Designing a minibinder for a phage coil containing protein

The starting design is a 68-residue minibinder that rests a loop and its first helix against the target, a coil containing protein from an unclassified Caudoviricetes phage. The target sequence may be just one domain. Every structure and binding outcome here comes from computation, and none from measurement.

Target: MAHIKGDYNGEWFNLNAESGITTGTAMKLQNQGTYRVVLQESTTEPLQSDWSGEFMTSLLEEEPSKIITEGSATIWARSSVNSTVSIFAQEI

Starting design: SSNEKFIFPKGMLPEDVRAMFEHNRRLLEKLSKEELEEVVQDMVKNAKSPEAAEEARRLYRELLKELQ

Predicted structure:
Amino acid sequence: MAHIKGDYNGEWFNLNAESGITTGTAMKLQNQGTYRVVLQESTTEPLQSDWSGEFMTSLLEEEPSKIITEGSATIWARSSVNSTVSIFAQEI
Amino acid sequence: SSNEKFIFPKGMLPEDVRAMFEHNRRLLEKLSKEELEEVVQDMVKNAKSPEAAEEARRLYRELLKELQ
């Protein structure tokens, strides 16, 4: 398991690399930060103009956790607000 | 370039709209008026609330004014 904490300046970051969890590994993600995070599965880093994906909300909102199934491509993450990200990642 | 495509997640709050618009401002400034209208309509379509949709429209009007 890993806890990702950092400031990514509102840009996409490679969640597998930042967590140390190998691409394709099933995992549970939970946003523990204040601001919403967009998650996207992609073999390459998404373009700056691409904000598609699913919101992982704050713990105070309805969907702070997501399950990533075994065999996924790389998981990319991006905060909608330029602030510190805090994500818990656990292999399952 | 024809490869610069703006795609937005469903359920944007007003603050998400503002953040995404400002983060991509330099790219948005390069679009034709027609292209920018398409981007804003897509943001409106994916807005969580009327307030978020209106924020997208407000930012569009402000950007057009600044570019003139």

The binder's loop runs along target S49, W51 and S52, hydrogen bonding backbone to backbone. Binder F8, P9, M20 and H23 gather around target W51, while binder D16 forms a salt bridge with target R36. Each mutation is made in the binder and compared with the current lead, initially the starting design.

1. Claim: the D16E variant and the starting design bind about equally. True or false? Prediction: false; the variant binds worse. The longer acid in helix 1 keeps its links to target R36 and S80 but trades packing on F55 for V81. Binder M12 also leaves target F55, and binder K48 loses its salt bridge to target E62. These losses may outweigh the gain.

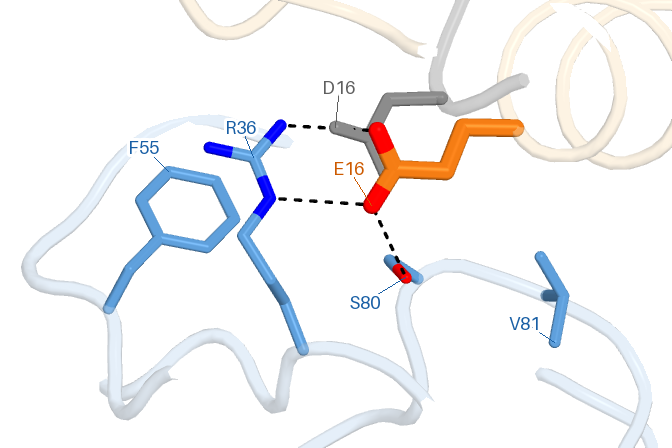
D16E near target R36, F55, S80 and V81, with the old side chain gray, the new one orange and target residues blue. The close-ups each come from a single predicted structure, whose polar contacts are dashed; the description keeps to bonds found in a majority of the models.

2. Is binding worse or better with M12F? Prediction: far worse. The loop methionine packs against target F55, but with phenylalanine the binder has no reliable placement. A rigid ring may not fit where a flexible chain does.

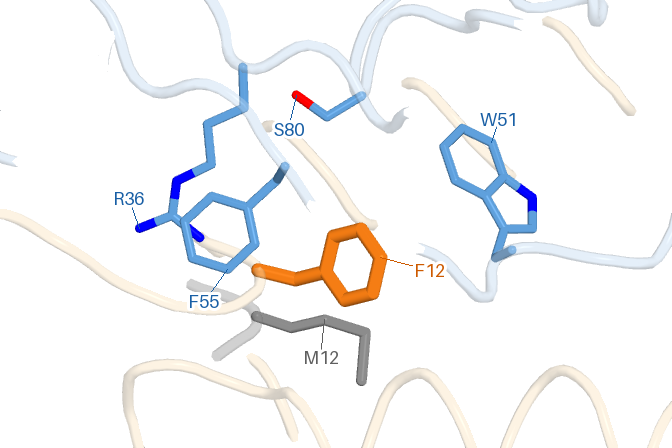
M12F with target R36, W51, F55 and S80.

3. Would I7S disrupt binding? Prediction: no, it enhances binding. Serine keeps the loop's backbone hydrogen bonds to target S49 and W51, gives up isoleucine's contacts with S52, and adds a hydrogen bond to D50. A small hydroxyl side chain seems to suit this polar stretch. I7S becomes the current lead.

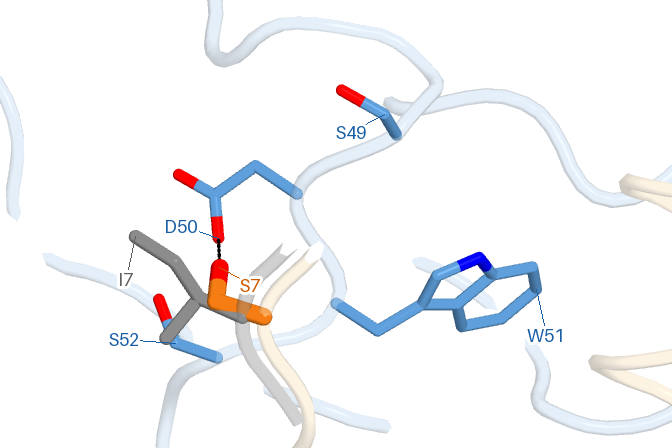
I7S beside target S49, D50, W51 and S52.

4. Does D42L strengthen the binder's hold? Prediction: yes, it does. Neither residue at this helix 2 position makes lasting contact with the target, though binder H23 gains a hydrogen bond to target E11. The effect is presumably indirect, perhaps because leucine favors a helix more than aspartate does. The current lead is now I7S+D42L.

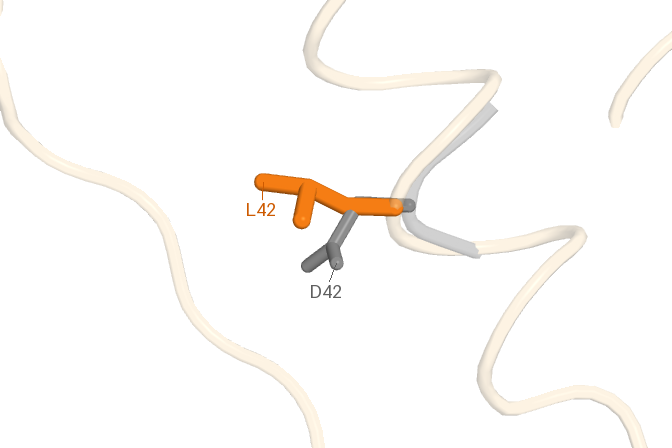
D42L, with no target residue close enough to draw.

5. In your opinion, does K10V push affinity up or down? Prediction: down. Both lysine and valine only graze target F55 from the loop, so the contacts do not explain the decline.

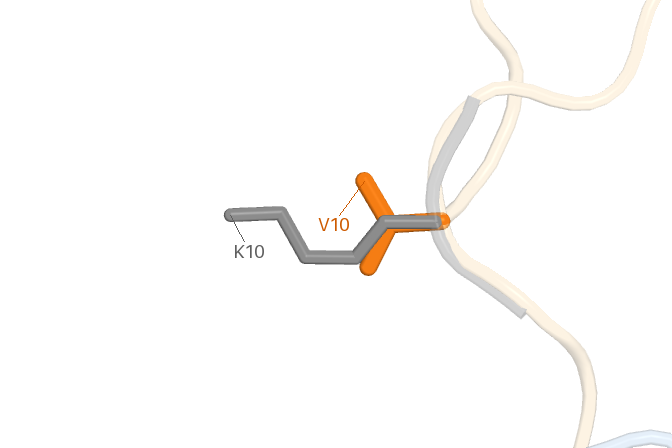
K10V, with no target residue near enough to show.

6. Claim: adding D16E to I7S+D42L leaves binding about the same. True or false? Prediction: false; the variant binds better. Glutamate again keeps the bonds to target R36 and S80 and reaches V81, but this time it also stays on F55. Binder M12 and M20 leave target F55, M20 gains target S80, and binder K48 moves away from the like charge of target R36. The broader packing may explain the contrast with design 1: a mutation's value can depend on the rest of the sequence. The current lead becomes I7S+D16E+D42L.

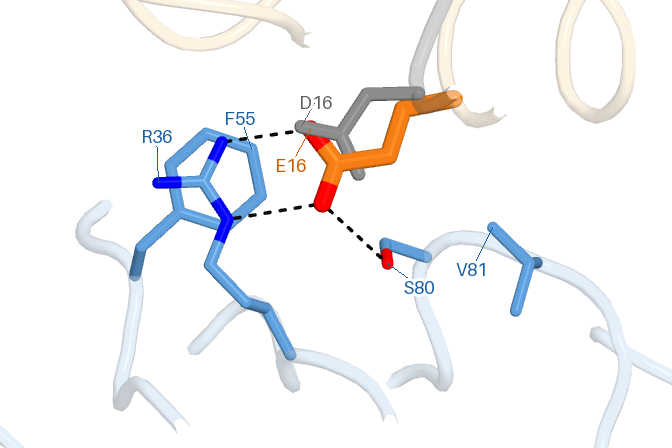
D16E among target R36, F55, S80 and V81.

7. Is binding worse or better with A19L? Prediction: much worse. Leucine, like alanine, packs against target V81 from helix 1. However, binder E16 loses target V81, M20 loses target S80, and N24 loses its hydrogen bond to the target Q48 backbone. The extra bulk probably nudges the helix out of place.

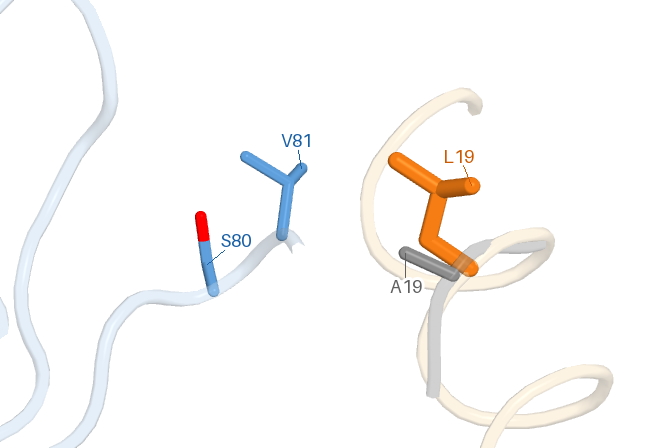
A19L next to target S80 and V81.

8. Would H23N disrupt binding? Prediction: yes, severely. Histidine in helix 1 packs against target G10, Q48 and W51 and hydrogen bonds to R78. Asparagine still touches W51 and bonds to Q48 and N82, but loses G10 and R78. Binder N24 also loses its bonds to target Q48 and W51, and M20 leaves target S80. The smaller amide apparently cannot replace a ring that both packs and bonds.

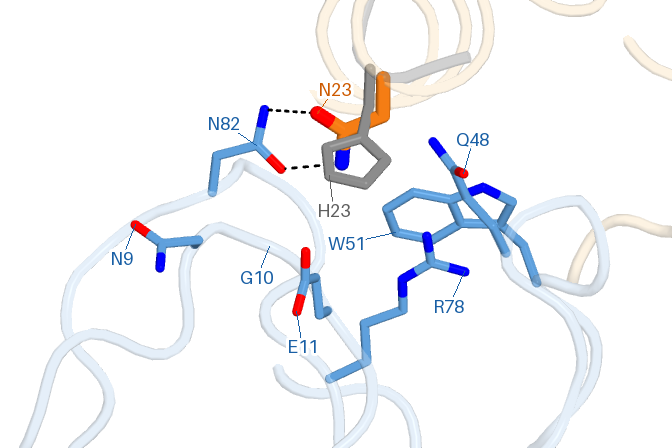
H23N with target G10, Q48, W51, R78 and N82.

9. Does S7Y strengthen the binder's hold? Prediction: no, binding becomes far weaker. Serine bonds to target D50 and pairs its backbone with S49 and W51, whereas tyrosine yields no dependable model of the complex. It retains a hydroxyl, but on a ring that is probably too large here.

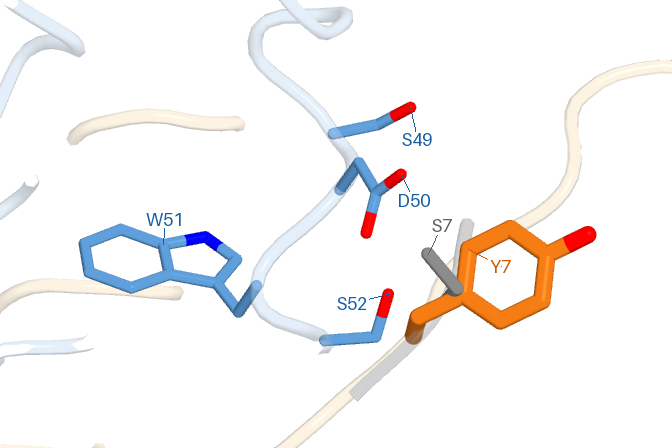
S7Y beside target S49, D50, W51 and S52.

10. Which way would you expect F8L to move affinity? Prediction: sharply down. The loop phenylalanine lies against target W51, and with leucine the binder's position becomes uncertain. Being hydrophobic does not seem to be enough, as the flat ring may matter.

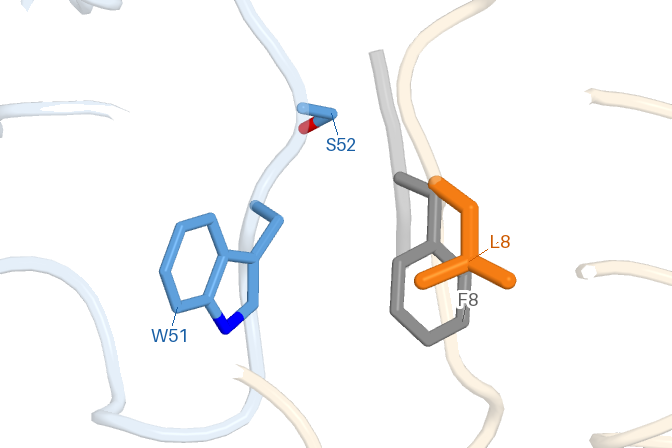
F8L near target W51 and S52.

11. Claim: the S7I variant and the current lead bind about equally. True or false? Prediction: false; the variant binds far worse. Restoring isoleucine removes the hydroxyl available to target D50, and no trustworthy arrangement emerges. Since the starting design docks with isoleucine here, the size of the drop probably depends on the other mutations now present.

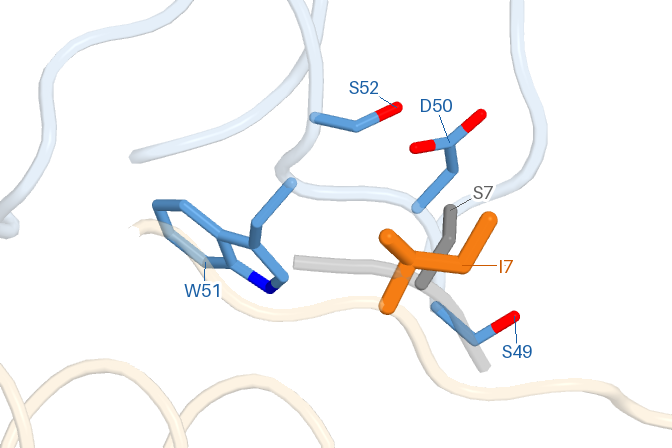
S7I alongside target S49, D50, W51 and S52.

12. Is binding worse or better with F8V? Prediction: far worse. With valine replacing the ring that meets target W51, the binder finds no clear position. Like leucine, valine probably covers too little of the tryptophan.

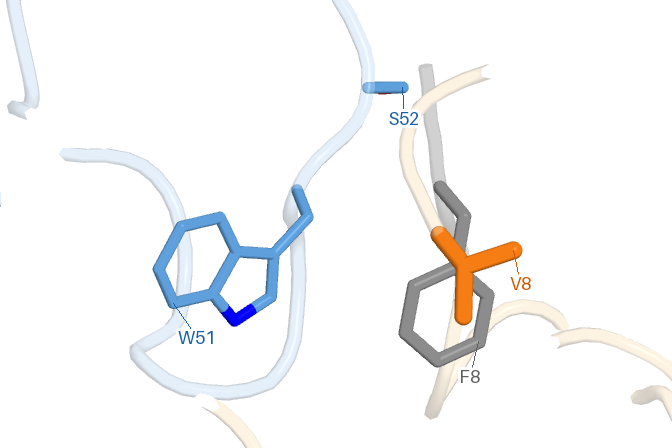
F8V near target W51 and S52.

13. Would G11D disrupt binding? Prediction: yes, greatly. The loop's backbone bond to target R36 survives, but aspartate forms no salt bridge. Binder S7, K10 and H23 gain contacts with target W51, R36 and E11, respectively, while binder L13, E16 and N24 lose theirs with target R36, F55 and Q48. Glycine may allow a turn that aspartate distorts.

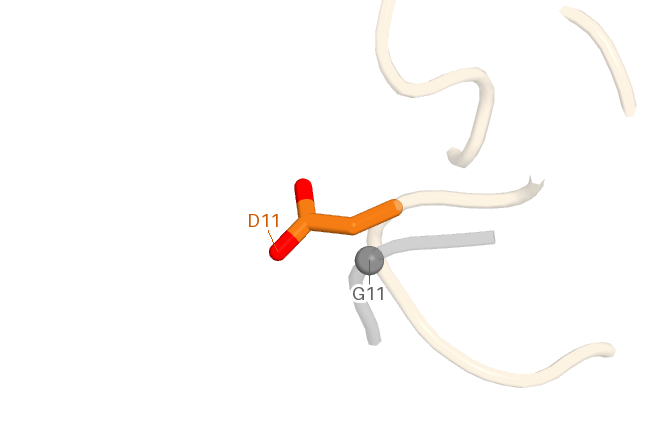
G11D, with no target residue close enough to draw.

14. Does K5N strengthen the binder's hold? Prediction: no, binding gets weaker. Asparagine keeps the loop's backbone bond to target S49 and adds packing on L47. Yet binder M20 leaves target S80, and N24 loses its bonds to target Q48 and W51. The local gain seems to cost helix 1 some of its fit.

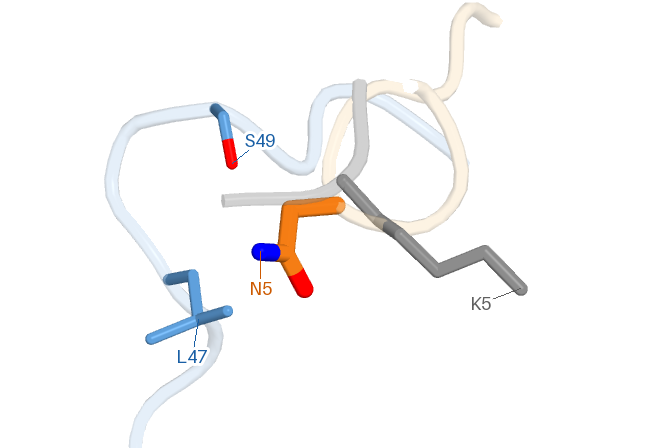
K5N with target L47 and S49.

15. What is your view: does F8W send affinity up or down? Prediction: a long way down. Phenylalanine's packing on target W51 gives way to an uncertain complex. Tryptophan is aromatic but larger, so together with leucine and valine it suggests that both size and shape matter.

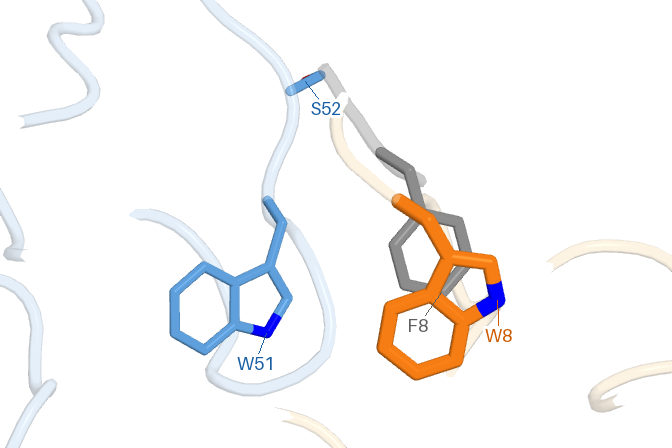
F8W near target W51 and S52.

16. Claim: the F6M variant and the current lead bind about equally. True or false? Prediction: false; the variant binds much worse. Phenylalanine rests on target S49, while methionine leaves the binder without a convincing placement. The ring may help brace the loop, though this contact alone does not explain so large a loss.

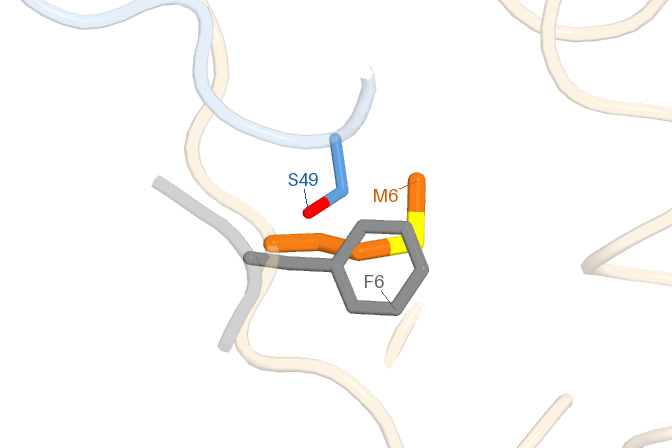
F6M beside target S49.

17. Is binding worse or better with P9E? Prediction: far worse. Proline packs against target W51 and F55, and the glutamate variant cannot be placed reliably. It likely frees a constrained loop while bringing a charge to an aromatic surface.

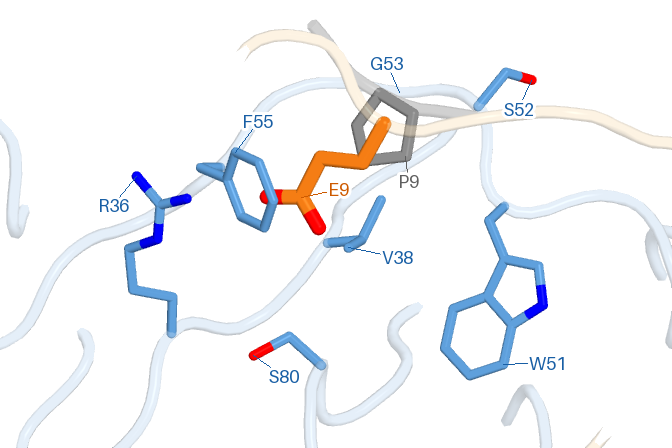
P9E laid onto the earlier design's pose, with target R36, V38, W51, S52, G53, F55 and S80.

The best design overall is I7S+D16E+D42L, from design 6. Its interface is modelled with confidence, and it is predicted to bind far better than the starting design.

Final design: SSNEKFSFPKGMLPEEVRAMFEHNRRLLEKLSKEELEEVVQLMVKNAKSPEAAEEARRLYRELLKELQ

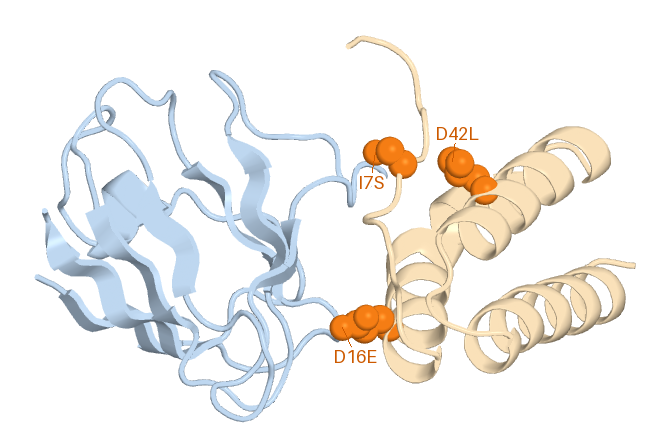
The final complex, with the target pale blue, the binder pale orange and side chains that differ from the start as orange spheres.

For this target, the predictions favor a binder loop that pairs with the backbone of target S49 and W51 and fits closely around the W51 ring. That loop does best with phenylalanine at 6 and 8, a small hydrogen-bonding serine at 7, proline at 9 and glycine at 11. Lysine at 5 and 10 and methionine at 12 also outperform the replacements tried.

In helix 1, the predictions favor an acid at 16 facing target R36, with glutamate preferred once I7S+D42L is present. They also favor a small alanine at 19 against target V81 and histidine at 23 reaching target R78. Binder M20 and N24 complete the contacts around target W51, though neither is varied here, and leucine at 42 appears to help from outside the interface. The changes to avoid are added bulk at 7, 12 or 19, replacement of the rings at 6, 8 or 23, and acids at 9 or 11.